User: How does a small protein grip a site where nonpolar side chains and a strand's backbone lie among charged residues? The target is an ASCH domain-containing protein from Pyrobaculum.

Target sequence: MVKSRSTSDVEENPPPSRRYILMSIKPRFGWEILSGRKKYELRRLAGPLVEPGDVVYLYFTKPTAAVAGRFTAGVVFVAPPSNIPQLLAELGDVGVGGEDMEYVRGARYAMLIQVREHAQCRAPVKLSDLGLRPPPSYRRLDRYMGARLDELCEPPPKPGT

Starting minibinder: MRKIYIIRVRPKEEGKASFSFPVPEEELEEYKEKYEKKLKDGTVEVKDFEEAEKLQEFIMKLR

Predicted structure:
């Protein structure tokens, strides 16, 4: 029998990269995402554009001070903050309100990021264990560090229907 | 490199919001069907972009 049908030592030509974002969030809002109550996350477009399919790891700020979960980005609406209230009205009750709007005040553009496939980490992951610092808002995470978070976070399997 | 398109929505109705959103190539036909009438009247546009950097540059130029 050949040991391992696929060898992990052939990583010089990996499949199309999974894209990762590391995002800082207050624990209260983070738990709203992980419970499914917050169906969109509102952010200033102050860095790379979040794209559909991006895996967004959530660093919960103090007192948690750890990555506690993740979601997969769905549709990402980009608009000036003044246009967001009308978009929200068209989307309905999606867990985004006035307190969220304070975070985008004064930005030239905002992203309204659909939350899909949210999952809690099995145990919180401290960024210091990875040699990472919390981002001011969010940043792109290279694929190797993202894969490390996949391993350490080990989200539970998707629930049966 | 993953192929990404930008859908830009510019409603003609007063008081309706303009916005954009990125769409991966495999989802593009679904959106073209959804927006068929609005593509014909110019309310919706589809742009293709080769790289993430060109996508971000395009977004930073939106008004």
């Amino acid at each position: 029998m050949v040991k391992s049908r696929s060898t992990s030592d052939v990583e010089e030509n990996p499949p199309p990269s999974r894209r990762y974002i590391l995002m800082s969030i207050k624990p209260r809002f983070g738990w709203e995402i992980l419970s499914g109550r917050k169906k969109y996350e509102l952010r200033r477009l102050a860095g790379p554009l979040v794209e559909p399919g991006d895996v967004v790891y959530l660093y919960f700020t103090k007192p948690t001070a750890a990555v506690a979960g993740r979601f997969t980005a769905g549709v990402v609406f980009v608009a000036p903050p003044s246009n967001i209230p009308q978009l929200l009205a068209e989307l309905g009750d999606v867990g985004v309100g006035g307190e969220d709007m304070e975070y985008v005040r004064g930005a030239r553009y905002a992203m309204l990021i659909q939350v899909r496939e949210h999952a809690q980490c099995r145990a919180p992951v401290k960024l210091s264990d990875l040699g990472l610092r919390p981002p001011p808002s969010y940043r792109r995470l290279d694929r190797y560090m993202g894969a490390r978070l996949d391993e350490l976070c080990e989200p539970p399997p998707k629930p049966g229907t | 490199m993953r192929k990404i398109y930008i859908i830009r929505v510019r409603p003609k109705e007063e008081g309706k919001a303009s916005f954009s959103f990125p769409v991966p190539e495999e989802e593009l036909e679904e959106y073209k069907e959804k927006y068929e009438k609005k593509l014909k009247d110019g309310t919706v546009e589809v742009k293709d972009f080769e790289e993430a950097e060109k996508l971000q540059e395009f977004i930073m130029k939106l008004r």

Model: It has to cover the nonpolar surface and replace the hydrogen bonds that polar groups make with water. Here the binder's second strand lies along target Val75 to Val78, with loops and a helix touching either side. All structures and binding effects that follow are computed, not measured.

User: In the binder, loop residue Arg2 sits near target Arg19 and hydrogen-bonds to Pro52's backbone, while strand residue Phe19 packs on target Phe77 and Leu87. What about arginine 2 to histidine with phenylalanine 19 to leucine?

Model: This mutant is predicted to bind far worse, with no reliable pose. Both side chains shorten and may fall short of their partners, but their effects cannot be separated.

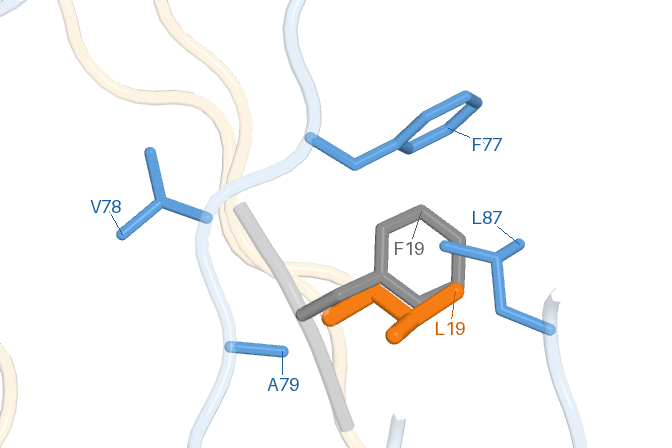
Phenylalanine 19 to leucine near target Phe77 and Leu87, with the old side chain gray, the new one orange and target residues blue. Only one of the repeated predictions is pictured each time, with dashes for its possible hydrogen bonds; the text counts only contacts that most of the models share.

User: On that strand, Ser20 pairs backbones with target Val78, and Pro22 rests on target Leu49, Pro52 and Val76. What do serine 20 to glycine and proline 22 to serine do?

Model: They are expected to reduce affinity, and the pose is uncertain. Glycine may loosen the strand, while serine offers little to a nonpolar patch. The starting design stays the parent.

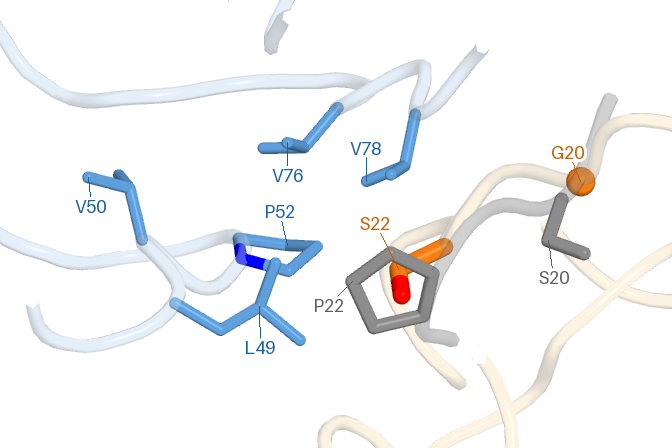
Proline 22 to serine and serine 20 to glycine, with target Leu49, Pro52, Val76 and Val78.

User: Ile4, on the first strand, touches target Glu51, and Phe21 covers target Val75 and Phe77. How do isoleucine 4 to valine and phenylalanine 21 to glutamate fare?

Model: Predicted binding is much worse, with no dependable placement. Burying a carboxylate against nonpolar residues is a plausible cause, though valine may contribute.

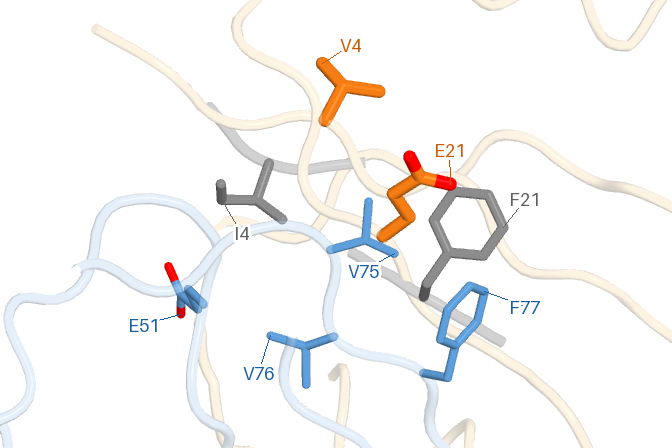
Phenylalanine 21 to glutamate and isoleucine 4 to valine, overlaid on the parent's pose by target Glu51, Val75 and Phe77.

User: Take proline 22 to lysine, at the Leu49 patch, with leucine 62 to valine, in a tail lacking steady target contact.

Model: The pair is expected to reduce affinity sharply and leaves the pose unsettled. Lysine's charge probably suits that patch poorly, although it is not tested alone.

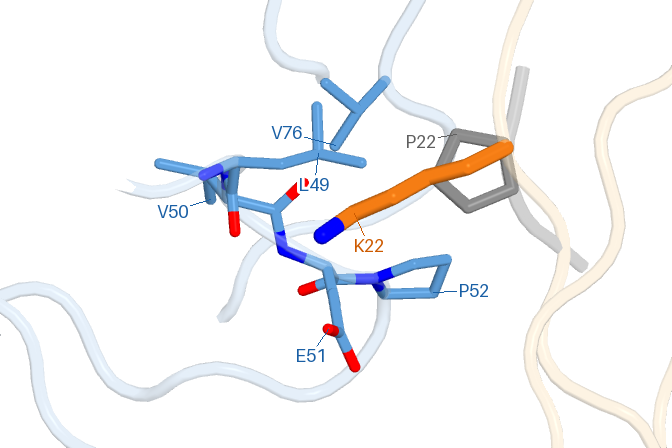
Proline 22 to lysine, overlaid on the parent's pose by target Leu49, Pro52 and Val76.

User: What about leucine 62 to isoleucine alone, in that loose tail?

Model: Predicted affinity is essentially unchanged. Ile62 packs on target Tyr109 and hydrogen-bonds to it through the backbone, but these contacts bring no evident gain, and the parent stays.

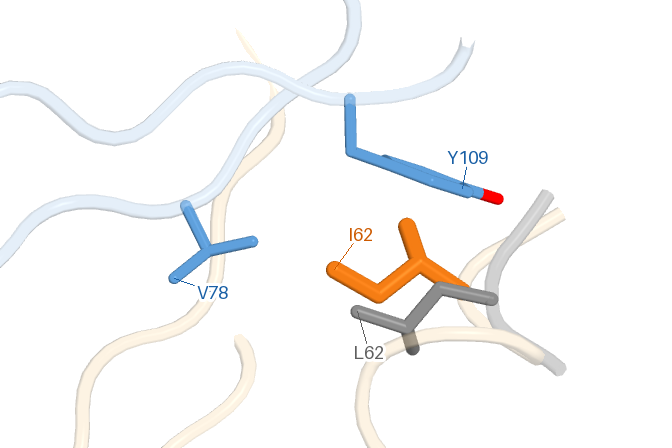
Leucine 62 to isoleucine, with target Val78 and Tyr109.

User: Phe21 lies on target Val75 and Phe77, and loop residue Pro24 on target Pro52. What follows from phenylalanine 21 to isoleucine and proline 24 to serine?

Model: This mutant is predicted to bind better and becomes the parent. Ile21 keeps both contacts, while Ser24 makes no steady one. Binder Arg2 trades its Pro52 hydrogen bond for a salt bridge with target Glu51, and binder Met60 reaches target Arg108. Isoleucine's branched shape may suit the strand, but either substitution could be responsible.

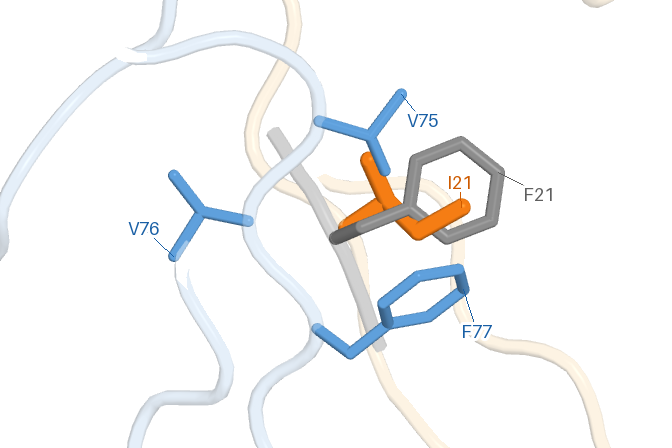
Phenylalanine 21 to isoleucine, with target Val75, Val76 and Phe77.

User: Ser20 pairs with target Val78, and terminal Arg63 grazes target Tyr109. What about serine 20 to asparagine with arginine 63 to leucine?

Model: Together they are expected to reduce affinity greatly, and no trustworthy pose emerges. The old contacts do not explain so large a loss.

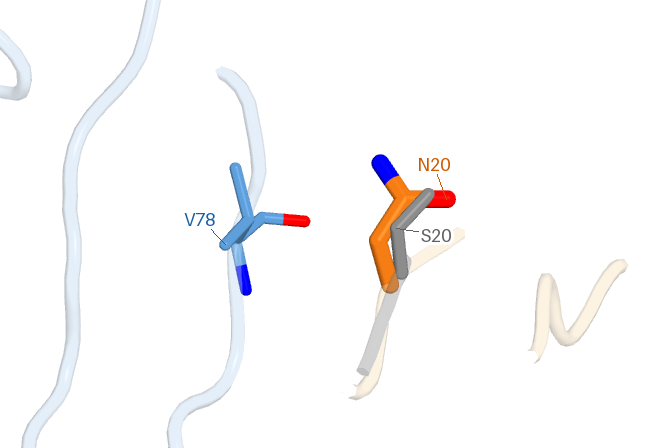
Serine 20 to asparagine, overlaid on the parent's pose by target Val78.

User: In the second helix, Gln56 hydrogen-bonds to the backbones of target Gly47 and Leu49 and touches Pro48. What does glutamine 56 to histidine do?

Model: The mutant is predicted to bind far worse, its position uncertain. Glutamine's flexible amide can both donate and accept hydrogen bonds, and a rigid ring probably cannot match that geometry.

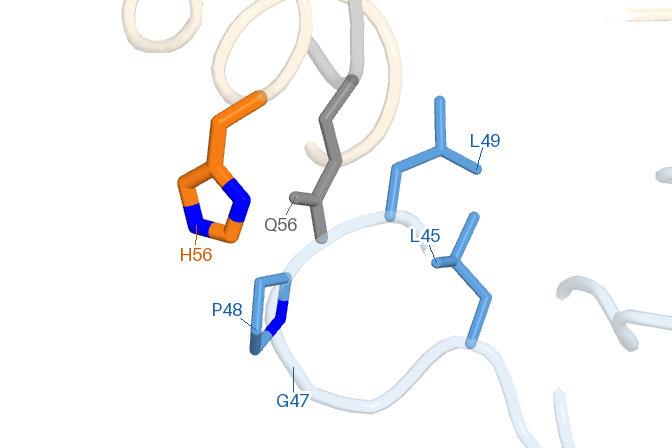
Glutamine 56 to histidine, overlaid on the parent's pose by target Gly47, Pro48 and Leu49.

User: One turn along, Met60 packs on target Leu45 and Arg108, with a backbone hydrogen bond to the latter. And methionine 60 to tryptophan?

Model: It is expected to reduce affinity. Trp60 only brushes Leu45, and although binder Leu62 gains packing on target Tyr109, binder Gln56 loses its bond to target Leu49. The bulky ring may displace the helix.

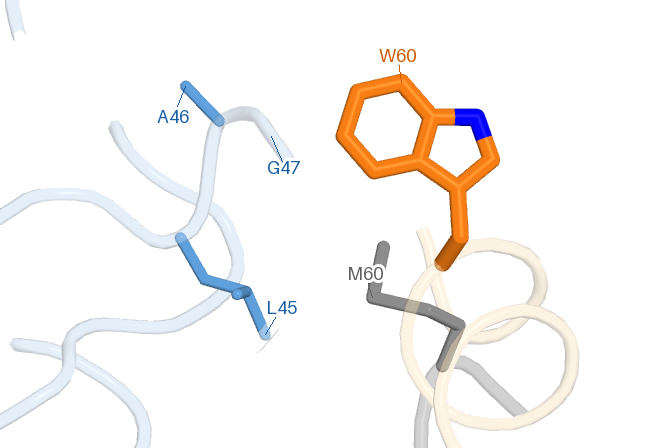
Methionine 60 to tryptophan, with the parent overlaid on the new pose by target Leu45, Ala46 and Gly47.

User: Arg2 lies against target Arg19 and bridges to Glu51, while Tyr31, in the first helix, skims target Val75. How about arginine 2 to asparagine with tyrosine 31 to tryptophan?

Model: Much worse binding is predicted. Trp31 packs on Val75, but Asn2 has no steady partner. The missing salt bridge may matter, though tryptophan's bulk could too.

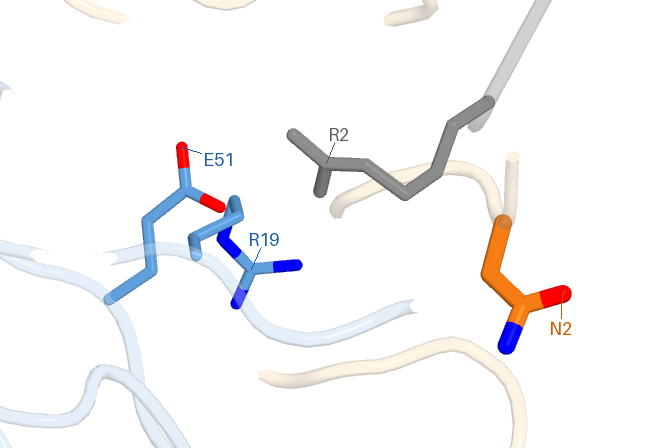
Arginine 2 to asparagine, with target Arg19 and Glu51.

User: Loop residue Lys16 makes only slight contact with target Gln86 and Glu90. What about lysine 16 to glutamate?

Model: That is expected to reduce affinity steeply, with no credible pose. The new negative charge may repel Glu90, since charges act beyond direct contact.

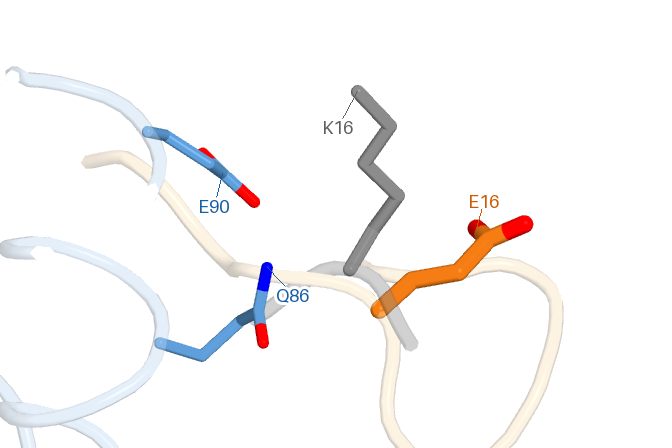
Lysine 16 to glutamate, overlaid on the parent's pose by target Gln86 and Glu90.

User: Arg2 bridges to target Glu51, and Leu62's backbone now bonds to target Tyr109. What of arginine 2 to tyrosine with leucine 62 to phenylalanine?

Model: This combination is predicted to bind worse. Tyr2 hydrogen-bonds to Glu51, and Phe62 loses steady contact. Binder Gln56 and Ile59 also lose their respective links to target Leu49 and Val78, suggesting a shifted helix.

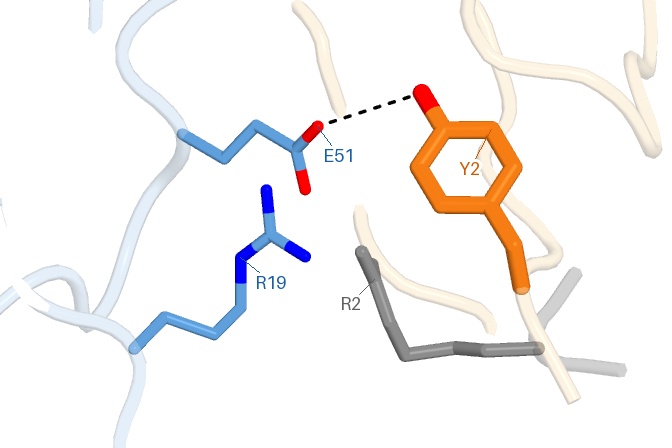
Arginine 2 to tyrosine, with target Arg19 and Glu51.

User: With Leu62 bonded to target Tyr109, how does leucine 62 to isoleucine fare in this parent?

Model: Here it is expected to reduce affinity. Ile62 keeps the bond and adds packing, but binder Ile4 leaves target Glu51 and binder Gln56 loses its bond to target Leu49. A substitution's effect apparently depends on its background.

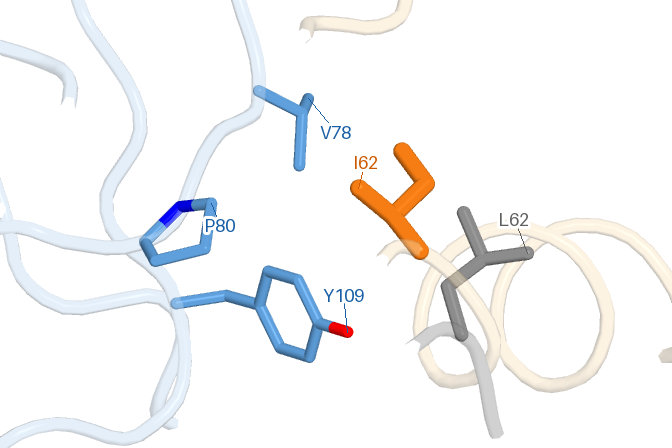
Leucine 62 to isoleucine, with target Val78, Pro80 and Tyr109.

User: Pro22 still rests on target Leu49, Pro52 and Val76. What about proline 22 to valine?

Model: It is expected to enhance affinity greatly, giving a new parent. Val22 keeps that packing and adds a backbone hydrogen bond with Val76. Binder Arg2, Ala17 and Val23 gain contacts with target Pro52, Gln86 and Val75 respectively, while Met60 leaves target Arg108. Proline lacks a backbone NH, so valine probably extends the strand pairing. Serine and lysine also have that NH, but lack valine's nonpolar, branched shape.

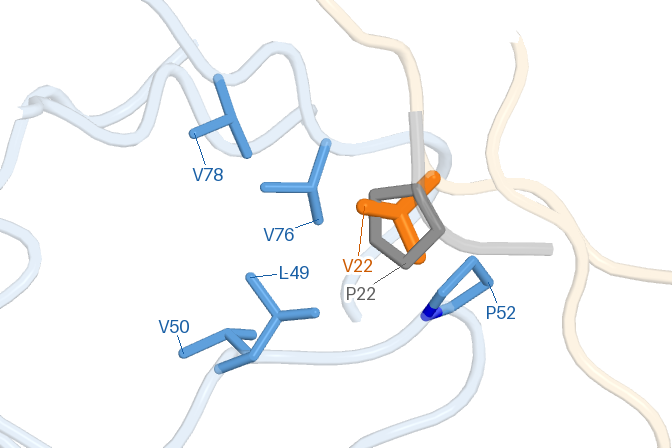
Proline 22 to valine, with target Leu49, Pro52 and Val76.

User: Loop residue Gly15 hydrogen-bonds through its backbone to target Gln86. What does glycine 15 to leucine do?

Model: The mutant is predicted to bind worse. Leu15 has no lasting contact, perhaps because the loop needs glycine's flexibility to reach Gln86.

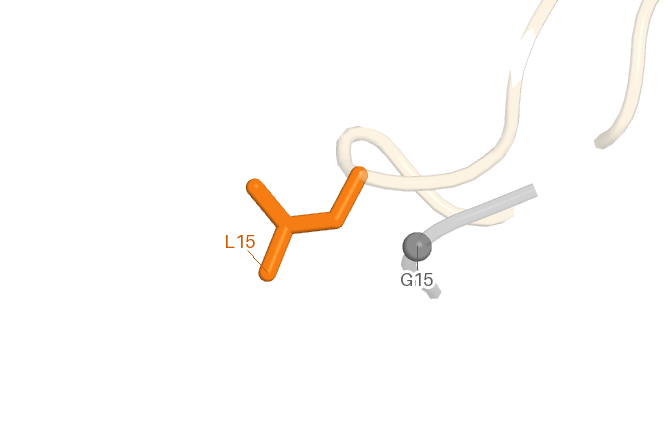
Glycine 15 to leucine, with no target residue close enough to draw.

User: Ser20 pairs with target Val78, and Leu55, in the second helix, has no steady target contact. What about serine 20 to asparagine with leucine 55 to alanine?

Model: Better binding is predicted, and this becomes the parent. Asn20 keeps the pairing and Ala55 stays off the target. Binder Met60 gains packing on target Tyr109, while Arg2 loses its bond to target Pro52. These contacts do not clearly explain the gain, but asparagine, earlier part of an unfavorable pair, is tolerated here.

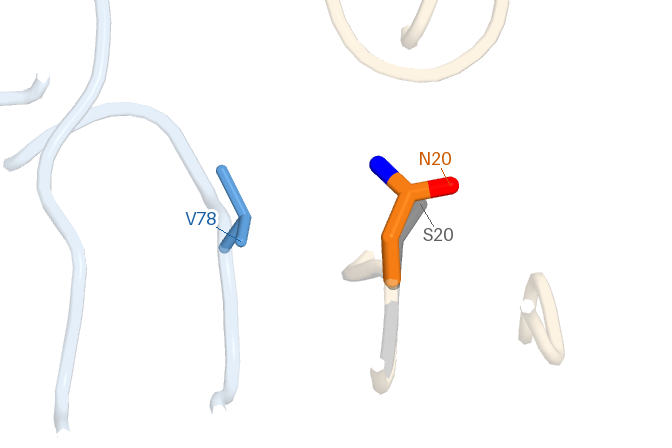
Serine 20 to asparagine, with target Val78.

User: Arg2 remains beside target Arg19 and bridged to Glu51. And arginine 2 to glutamate?

Model: Expected affinity hardly moves, so the parent stays. Glu2 bridges to target Arg19 instead, suggesting that either charge can find a partner here.

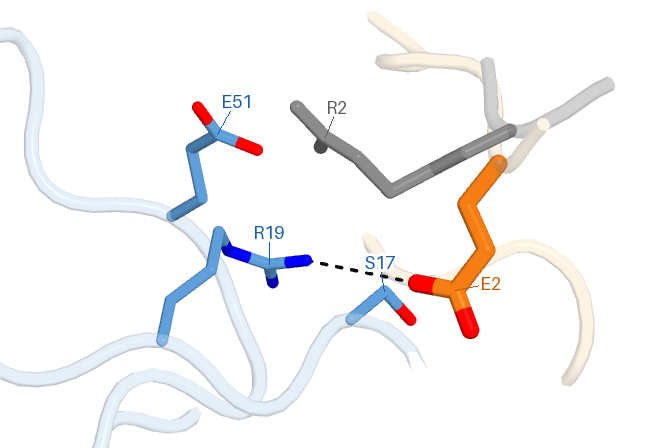
Arginine 2 to glutamate, with target Arg19 and Glu51.

User: Loop residue Ala17 touches target Asn83 and Gln86, its backbone bonding to the latter, and Phe19 covers target Phe77 and Leu87. What about alanine 17 to glutamine with phenylalanine 19 to lysine?

Model: The mutant is predicted to bind about equally well and is not carried forward. Both keep their contacts, Gln17 adds a bond to target Ser82's backbone, and Lys19 bridges to target Glu90, while binder Val23 leaves target Val75. Lysine's hydrocarbon stem may partly replace the ring.

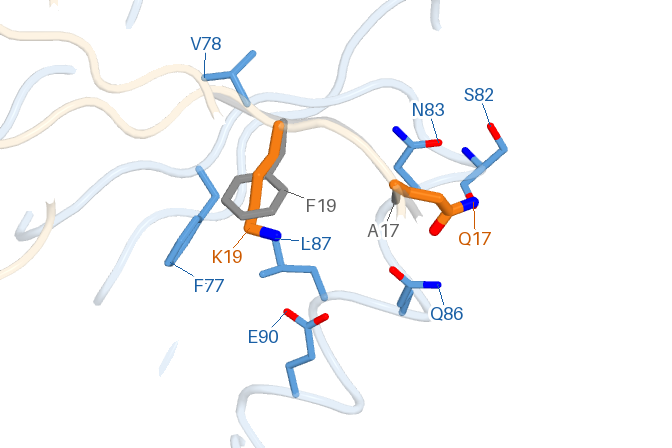
Phenylalanine 19 to lysine and alanine 17 to glutamine, with target Phe77, Ser82, Asn83, Gln86, Leu87 and Glu90.

User: And alanine 17 to valine alone, against target Asn83 and Gln86?

Model: Predicted affinity holds steady. Val17 keeps the same packing and backbone bond, so the extra bulk seems to add little.

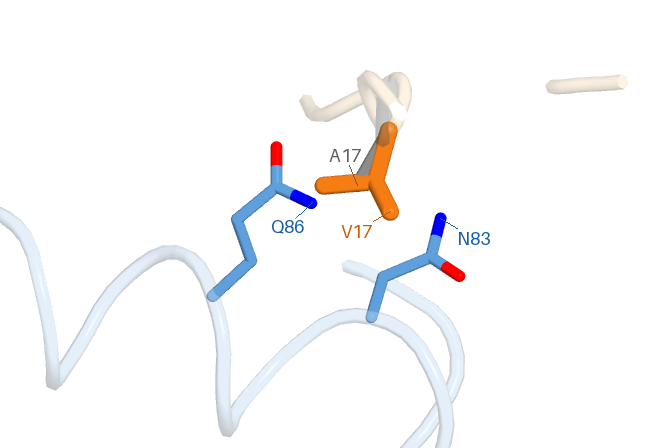
Alanine 17 to valine, with target Asn83 and Gln86.

User: Which design is best overall?

Model: The current parent, which carries Asn20, Ile21, Val22, Ser24 and Ala55. It is predicted to bind far better than the start, with a confidently modelled interface.

Final sequence: MRKIYIIRVRPKEEGKASFNIVVSEEELEEYKEKYEKKLKDGTVEVKDFEEAEKAQEFIMKLR

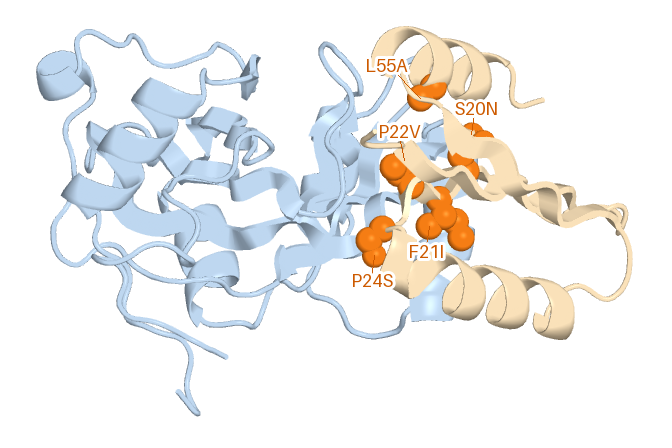
The final complex, with the target pale blue, the binder pale orange and side chains differing from the start as orange spheres.

User: So what does this target want?

Model: The predictions favor a binder strand whose positions 20 and 22 pair with the backbone of target Val78 and Val76. Branched nonpolar side chains suit 21 and 22, against target Phe77 and the Leu49 patch, while 19 seems to need a ring or long stem over Phe77 and Leu87.

Around that strand, they favor binder Gly15, Lys16, Gln56 and Met60, and a charge of either sign at position 2, while 17 is permissive. They disfavor proline at 22, glutamate at 16, leucine at 15 and rings at 56 or 60. Charges at 21 and 22 also look costly, though that evidence comes only from paired substitutions.